Designing a minibinder against an N-acetyltransferase domain

A phenylalanine on one strand of the target, an N-acetyltransferase domain-containing protein, sits in the middle of the site, with helices and loops around it. The binder is a 65-residue protein that lays two helices across this surface. Every structure here is computed, and the effect of each substitution is deduced from those models rather than measured.

Target sequence: MPTVHIVVANNQHIEQLLPHVRQADIEEFESGWAMTPEQVLHYGIEKSSFCWAGIADGDVVAIFGVTPASILTGNGTPWLVASDRLQKYSRAFIRHSKPLLAGILETFPRLENYVDARNIAAKQWLHWMGFQLYDPVPAGPNGMLFHRFTMEKKSCADL

Starting binder: QFSFSFSDPEAVRIFMALLRAAIEKFEERRRRRRGDDDDEEFDEELEERFEYLLRKYEKYLALLQ

Co-folded model of the target and the binder:
Amino acid sequence: MPTVHIVVANNQHIEQLLPHVRQADIEEFESGWAMTPEQVLHYGIEKSSFCWAGIADGDVVAIFGVTPASILTGNGTPWLVASDRLQKYSRAFIRHSKPLLAGILETFPRLENYVDARNIAAKQWLHWMGFQLYDPVPAGPNGMLFHRFTMEKKSCADL
Amino acid sequence: QFSFSFSDPEAVRIFMALLRAAIEKFEERRRRRRGDDDDEEFDEELEERFEYLLRKYEKYLALLQ
């Protein structure tokens, strides 16, 4: 049985993940942000309120974070950088990630970001986590198609 | 579509670790402040929220034992 767990992310996790970042994420960061995975990960760990690593069988398979976007509305910007191996462990990580997401939504009652329409793996992950995805629009410096995605804390339930 | 329950002690511990790390970042930012007043007010509001949640979940974790 695979051993999966989640820890607070640090720079050593970034170093371990970087050689294995999946191609779809590399292309997304370039087309949407003109950034490398190294730039995204270092910017993300610096600017995020919450930043965590998913570890499977001793290896970092993904780094996640949430950056504060608006104090007025309570919006947070979720992001994810993953290796191809995340898919293999997705059921286990979804089980562990959903309770954590409840705490995150208590802090940021609205989560919102964009995902490259070409990034099938990231879109599938977002769907499994329960995000709402919208029709794609041109976005970023290159005008490539991105889907807006959102999640909101429900007013009468523990999330 | 599904409901979440924050009853897993391991998930609570992980979230508390994230809250502590975030509070440490606010302390670091205060030491490095470069006169951007909007960042200071925003950081203070978030820091208060994180400290409140940390205390809330410390009590909650004790009850789950």

Substitutions are always in the binder. Each mutant is made from, and compared with, the best design so far, called the incumbent.

1. Ile14Thr changes a first-helix residue that packs against the target's Ile6 and Leu100. What it does, basically, is sharply reduce predicted binding, and no reliable pose emerges. Threonine is smaller and more polar, so it probably offers less hydrophobic contact than this version of the binder needs.

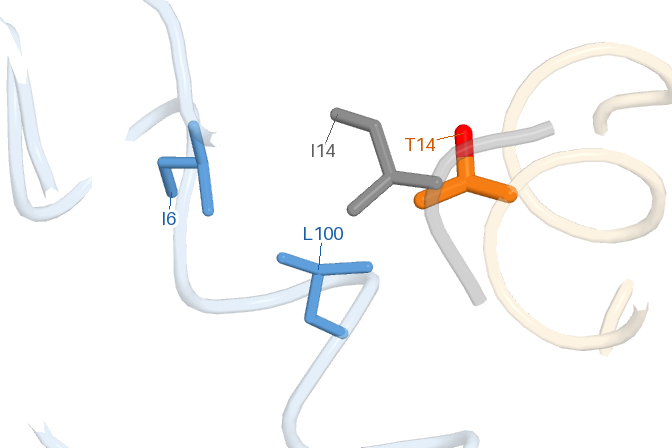
Ile14Thr beside target Ile6 and Leu100, with the old side chain gray, the new one orange and target residues blue. Only one of the repeated predictions is pictured each time, with dashes for its possible hydrogen bonds; only those that persist from model to model count as bonds in the text.

2. Leu18Ile alters a first-helix residue touching target Val8, Phe50, Trp52 and Leu100. One would expect this mutant to bind far more weakly than the incumbent. Its placement is uncertain. Isoleucine is equally large but branches nearer the backbone, so shape probably matters here as well as hydrophobicity.

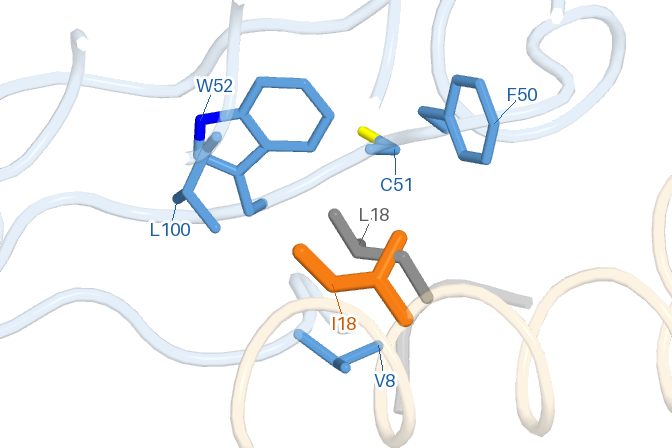
Leu18Ile with target Val8, Phe50, Trp52 and Leu100.

3. Ala21Ser, Arg29Val and Phe50Trp come together. The first two old residues graze the target, at Val8 and at Glu46 and Lys47 respectively, while the binder's Phe50, on its second helix, rests on target Ser49, Phe50 and Thr107. Predicted affinity falls steeply, leaving no trustworthy pose. Tryptophan may be too bulky, but its effect is not isolated.

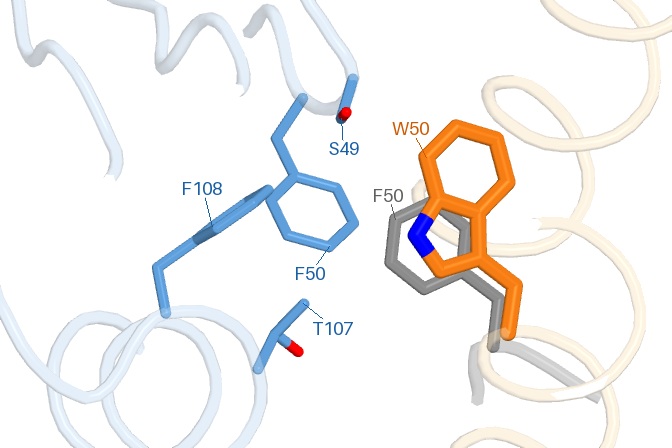
Phe50Trp with target Ser49, Phe50, Thr107 and Phe108.

4. Ala11Leu, Phe50Met, Lys56Tyr and Tyr57Phe change that same phenylalanine, an alanine against target Pro99, and the two residues making a salt bridge and a hydrogen bond to target Glu106. Their joint effect is a large drop in predicted binding, with no settled pose. Neither polar bond can survive as it was, though any of the four changes could be responsible.

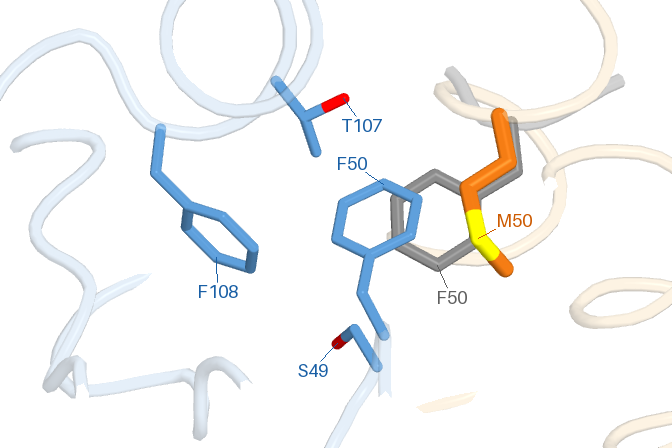
Phe50Met with target Ser49, Phe50, Thr107 and Phe108.

5. Phe50Gln alone replaces the ring lying on target Ser49, Phe50 and Thr107. We would expect much weaker binding than the incumbent's. The model finds no dependable arrangement, suggesting that a flexible, polar amide cannot stand in for a flat, nonpolar ring.

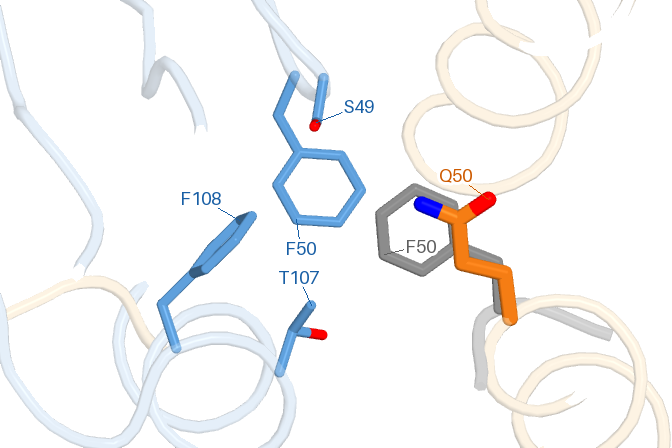
Phe50Gln with target Ser49, Phe50, Thr107 and Phe108.

6. Ile14Met changes the contact with target Ile6 and Leu100, while Phe42Leu and Glu45Met change second-helix residues touching target Ile71 and, for the phenylalanine, Pro68. With these substitutions, modelled affinity falls heavily. There is no reliable pose to show why.

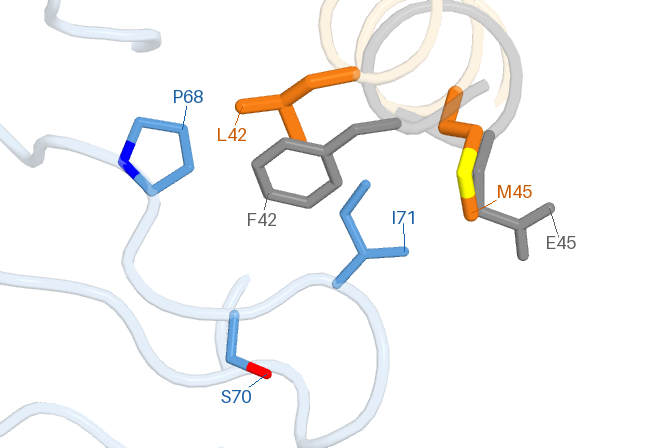
Phe42Leu and Glu45Met with target Pro68, Ser70 and Ile71.

7. Phe26Tyr adds a hydroxyl to a first-helix residue that has no steady target contact. What it does is boost predicted binding, and this mutant becomes the incumbent. The tyrosine packs on target Ser49 and hydrogen-bonds to it. Binder Ala22 and Leu46 also gain contacts with target Phe50 and Phe108, respectively, so the new bond may help seat both helices.

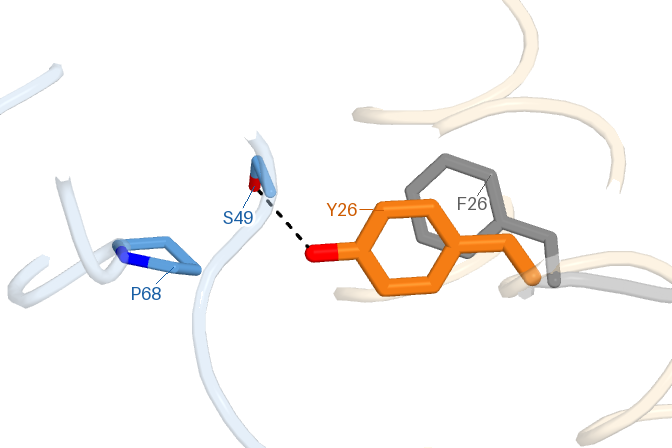
Phe26Tyr with target Ser49 and Pro68.

8. Arg49Lys changes a second-helix residue that lies on target Thr107 and hydrogen-bonds to its backbone. One would expect this mutant to bind about as tightly as the incumbent, which stays. Lysine keeps both interactions and also reaches the backbone of target Glu106. Either long, positive donor apparently suits these carbonyls.

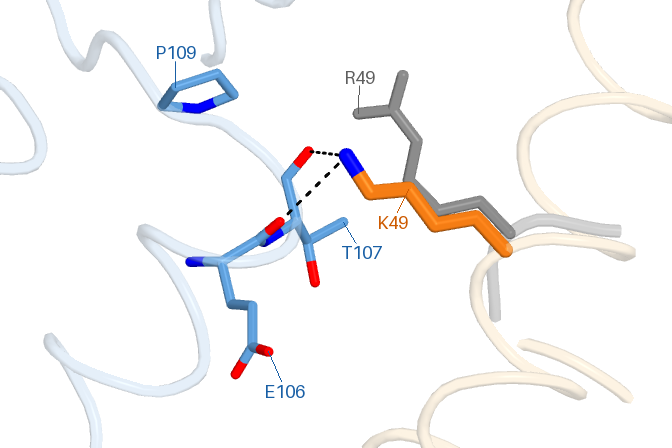
Arg49Lys with target Glu106, Thr107 and Pro109.

9. Phe42Leu, now alone, replaces a ring touching target Pro68, Ser70 and Ile71. Predicted affinity holds roughly steady, and the incumbent remains. Leucine touches only Ile71, and binder Tyr26 stops packing on target Ser49. The extra reach of the ring at position 42 seems to be worth little.

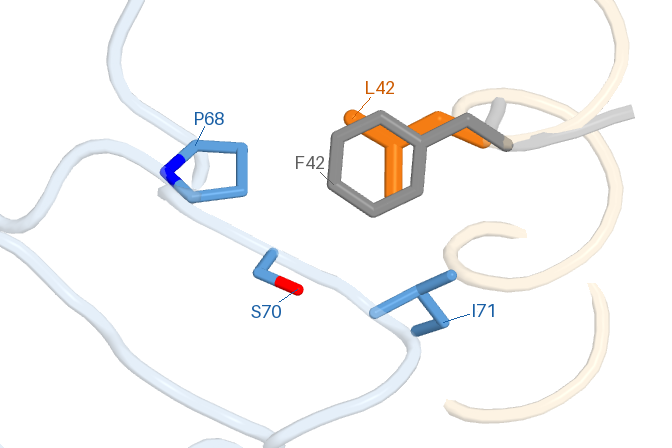
Phe42Leu with target Pro68, Ser70 and Ile71.

10. Ser3Leu changes a loop residue with no steady contact, Phe42Met the ring on target Pro68, Ser70 and Ile71, and Leu53Phe a residue against target Glu106 and Thr107. Together they greatly reduce predicted binding and leave the pose in doubt. Crowding at position 53 is one possibility, but the three cannot be separated.

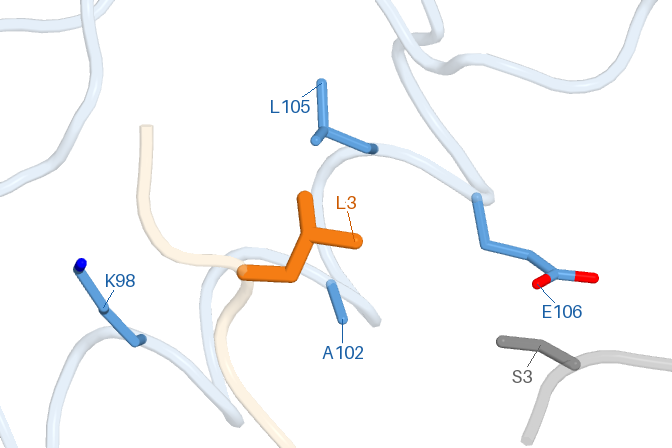
Ser3Leu with target Lys98, Ala102, Leu105 and Glu106.

11. Ser5Ala, Phe6Ile and Asp38Pro all lie in loops, and of the old residues only the phenylalanine holds steady contacts, with target Pro99 and Gly103. We would expect tighter binding from this mutant, the new incumbent. Binder Ile6 keeps those contacts, Ala5 packs on target Ala102 and Glu106, and binder Tyr57 regains packing on that glutamate. Pro38 has no steady contact. Compact nonpolar groups may lie better along this target helix, though credit belongs to the set.

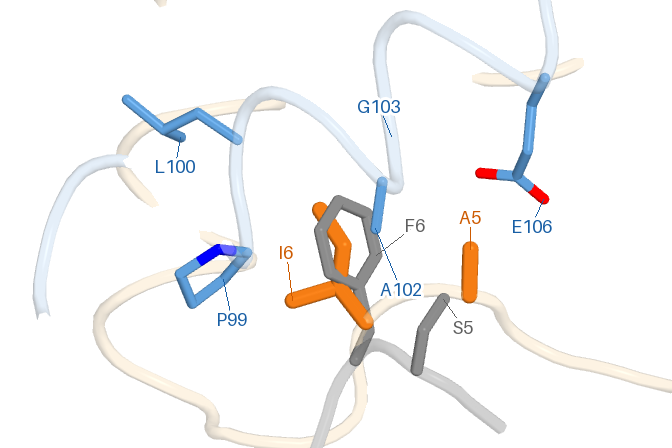
Phe6Ile and Ser5Ala with target Pro99, Ala102, Gly103 and Glu106.

12. Phe50Tyr adds a hydroxyl to the binder ring that now touches target Ser49, Phe50, Thr107 and Phe108. Modelled affinity falls. The tyrosine gains a hydrogen bond to Ser49, but both it and binder Leu46 lose contact with Phe108. The bond apparently fails to repay the lost packing; as with glutamine, polarity seems ill-suited here.

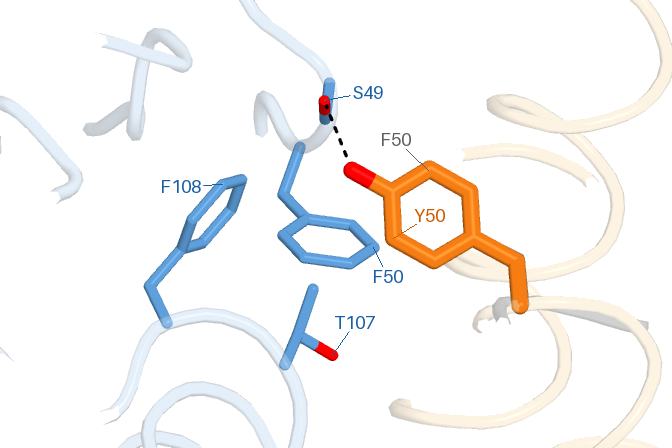
Phe50Tyr with target Ser49, Phe50, Thr107 and Phe108.

13. Phe4Pro and Asp43Glu change residues without steady contacts. They come with Ala11Ser, against target Pro99, and Phe42Leu, against target Pro68, Ser70 and Ile71. What the four do is boost predicted binding, so all are carried forward. Binder Ser11 keeps Pro99, Leu42 keeps Pro68 and Ile71, and Lys25 gains a hydrogen bond to the backbone of target Glu46. However, binder Leu53 leaves target Thr107 and binder Lys56 loses its salt bridge. These mixed changes do not clearly explain the gain.

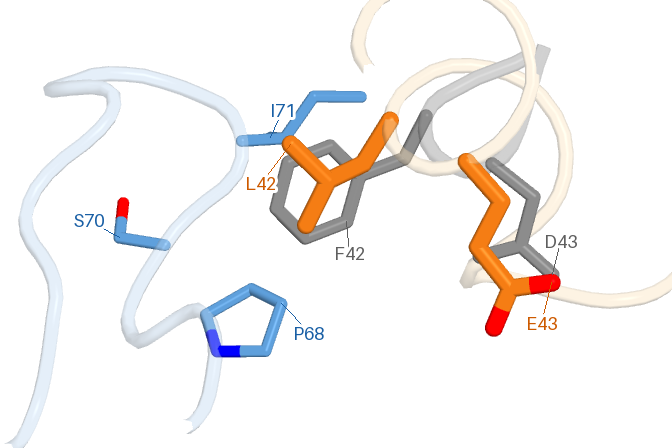
Phe42Leu and Asp43Glu with target Pro68, Ser70 and Ile71.

14. Ile14Thr, at the contact with target Ile6 and Leu100, is combined with Arg29His and Lys56Arg. Binder Arg29 now makes a salt bridge to target Glu46 and a hydrogen bond to its backbone, while Lys56 has no steady partner. One would expect far weaker binding than the incumbent's. The pose shifts: binder Thr14 and His29 hold no steady contacts, Lys25 loses its bond to Glu46, and Arg56 hydrogen-bonds to target Asn142. Losing the hold on Glu46 may contribute.

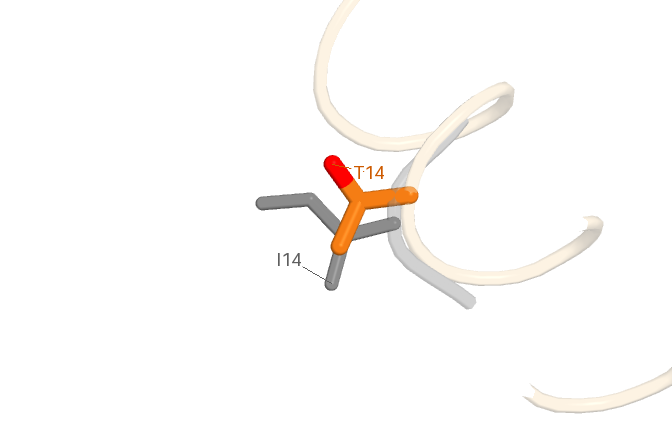
Close-up of Ile14Thr, with no target residue near enough to be drawn.

15. Leu19Tyr and Phe50Leu change two residues resting on target Phe50. Arg29Asn and Arg49Tyr replace the arginines bonded to target Glu46 and Thr107. Predicted affinity plunges, and no credible pose remains. Disturbing central packing and two polar anchors together may be too much, but no single cause is established.

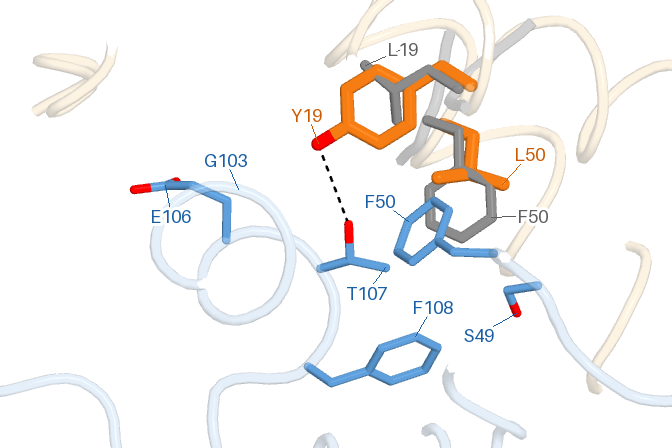
Phe50Leu and Leu19Tyr with target Ser49, Phe50, Thr107 and Phe108.

16. Phe15Leu replaces a first-helix ring on target Phe50, Gly103 and Ile104. Glu41Lys changes a contact with target Ile71, and Leu46Ile one with target Pro68 and Phe108. Their effect is to reduce predicted binding. Binder Leu15 touches only Leu100 and Gly103, Ile46 keeps only Pro68, and Lys41 merely brushes Ile71. Binder residues 6, 11 and 25 each lose a contact too. Looser packing is a plausible shared cause.

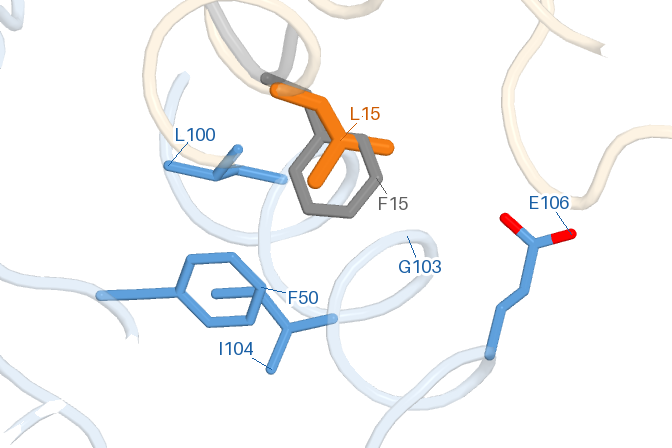
Phe15Leu with target Phe50, Leu100, Gly103 and Ile104.

17. Ala5Met and Leu19Phe enlarge residues lying, respectively, on target Ala102 and Glu106 and on target Phe50. Arg29Asn and Glu41Asp shorten those reaching target Glu46 and Ile71. We would expect much weaker binding than the incumbent's. With the pose unresolved, crowding and the lost salt bridge are only candidate explanations.

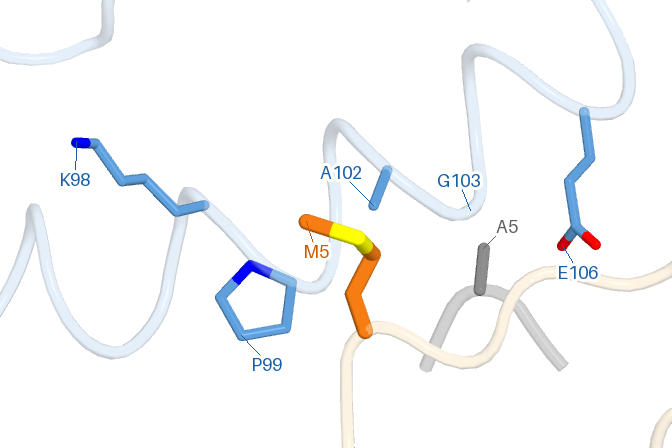
Ala5Met with target Pro99, Ala102, Gly103 and Glu106.

18. Ile14Trp puts a large ring system where isoleucine meets target Ile6 and Leu100. Modelled affinity falls sharply. Tryptophan keeps both contacts, but binder Phe15 loses target Phe50 and Ile104, and binder Leu18 loses target Val8. Target Lys47 gains a salt bridge with binder Asp39, yet also comes close to the like-charged binder Arg29. The extra bulk probably props the first helix away from the target.

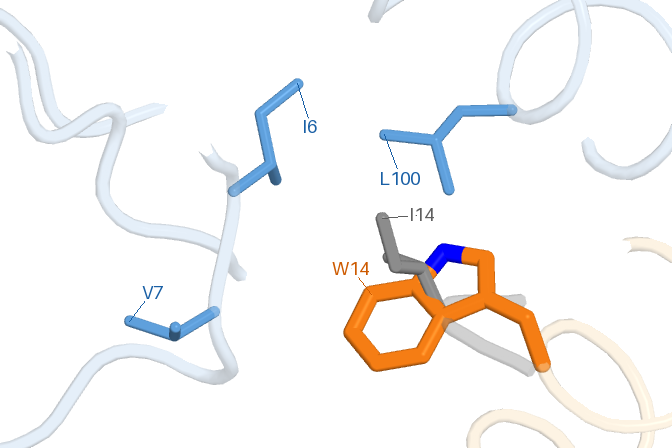
Ile14Trp with target Ile6, Val7 and Leu100.

19. Ile14Thr is tried alone on the current incumbent, again against target Ile6 and Leu100. What it does, basically, is leave predicted binding about as it was, so the incumbent stands. Threonine keeps both contacts. The same substitution is very costly in mutant 1, which suggests that the improved interface elsewhere now compensates for a smaller side chain.

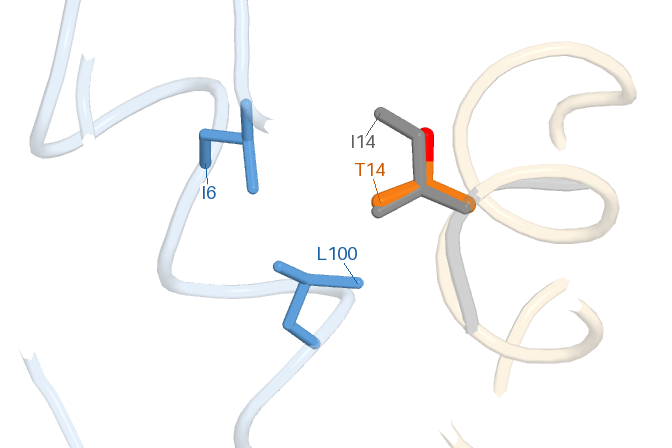
Ile14Thr with target Ile6 and Leu100.

The best design overall is mutant 13, which has a confidently modelled interface and is predicted to bind far better than the start. It carries Phe4Pro, Ser5Ala, Phe6Ile, Ala11Ser, Phe26Tyr, Asp38Pro, Phe42Leu and Asp43Glu.

Final binder: QFSPAISDPESVRIFMALLRAAIEKYEERRRRRRGDDPDEELEEELEERFEYLLRKYEKYLALLQ

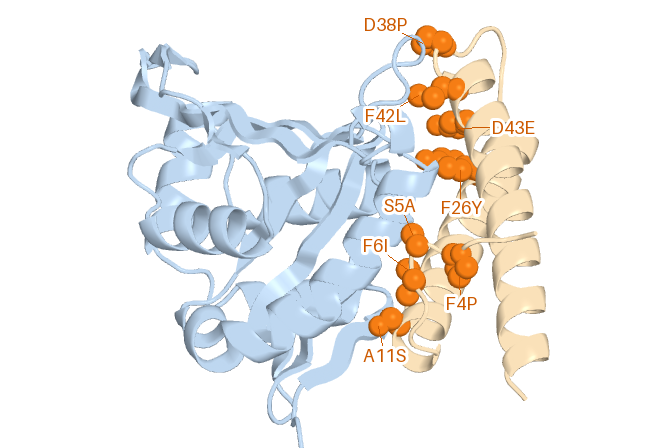
The final complex, with the target pale blue, the binder pale orange and side chains that differ from the start as orange spheres.

For this target, the predictions favor a closely fitted nonpolar centre around its Phe50, supplied by binder Phe15, Leu18, Leu19 and Phe50. The evidence is firmest for leucine at 18 and phenylalanine at 50. Position 14 suits isoleucine, with threonine tolerated in the final background, while 42 accepts leucine or phenylalanine. Alanine and isoleucine at 5 and 6 are favored as part of a set.

Around that centre, the models favor hydrogen-bond donors: binder Tyr26 for target Ser49, and arginine or lysine at 49 for the backbone of target Thr107. Binder Lys25 and Arg29 hold target Glu46, and binder Tyr57 holds target Glu106, though none of these three is tested alone. The predictions argue against great bulk at 14, branching near the backbone at 18, and polar groups at 50, even one that gains a hydrogen bond.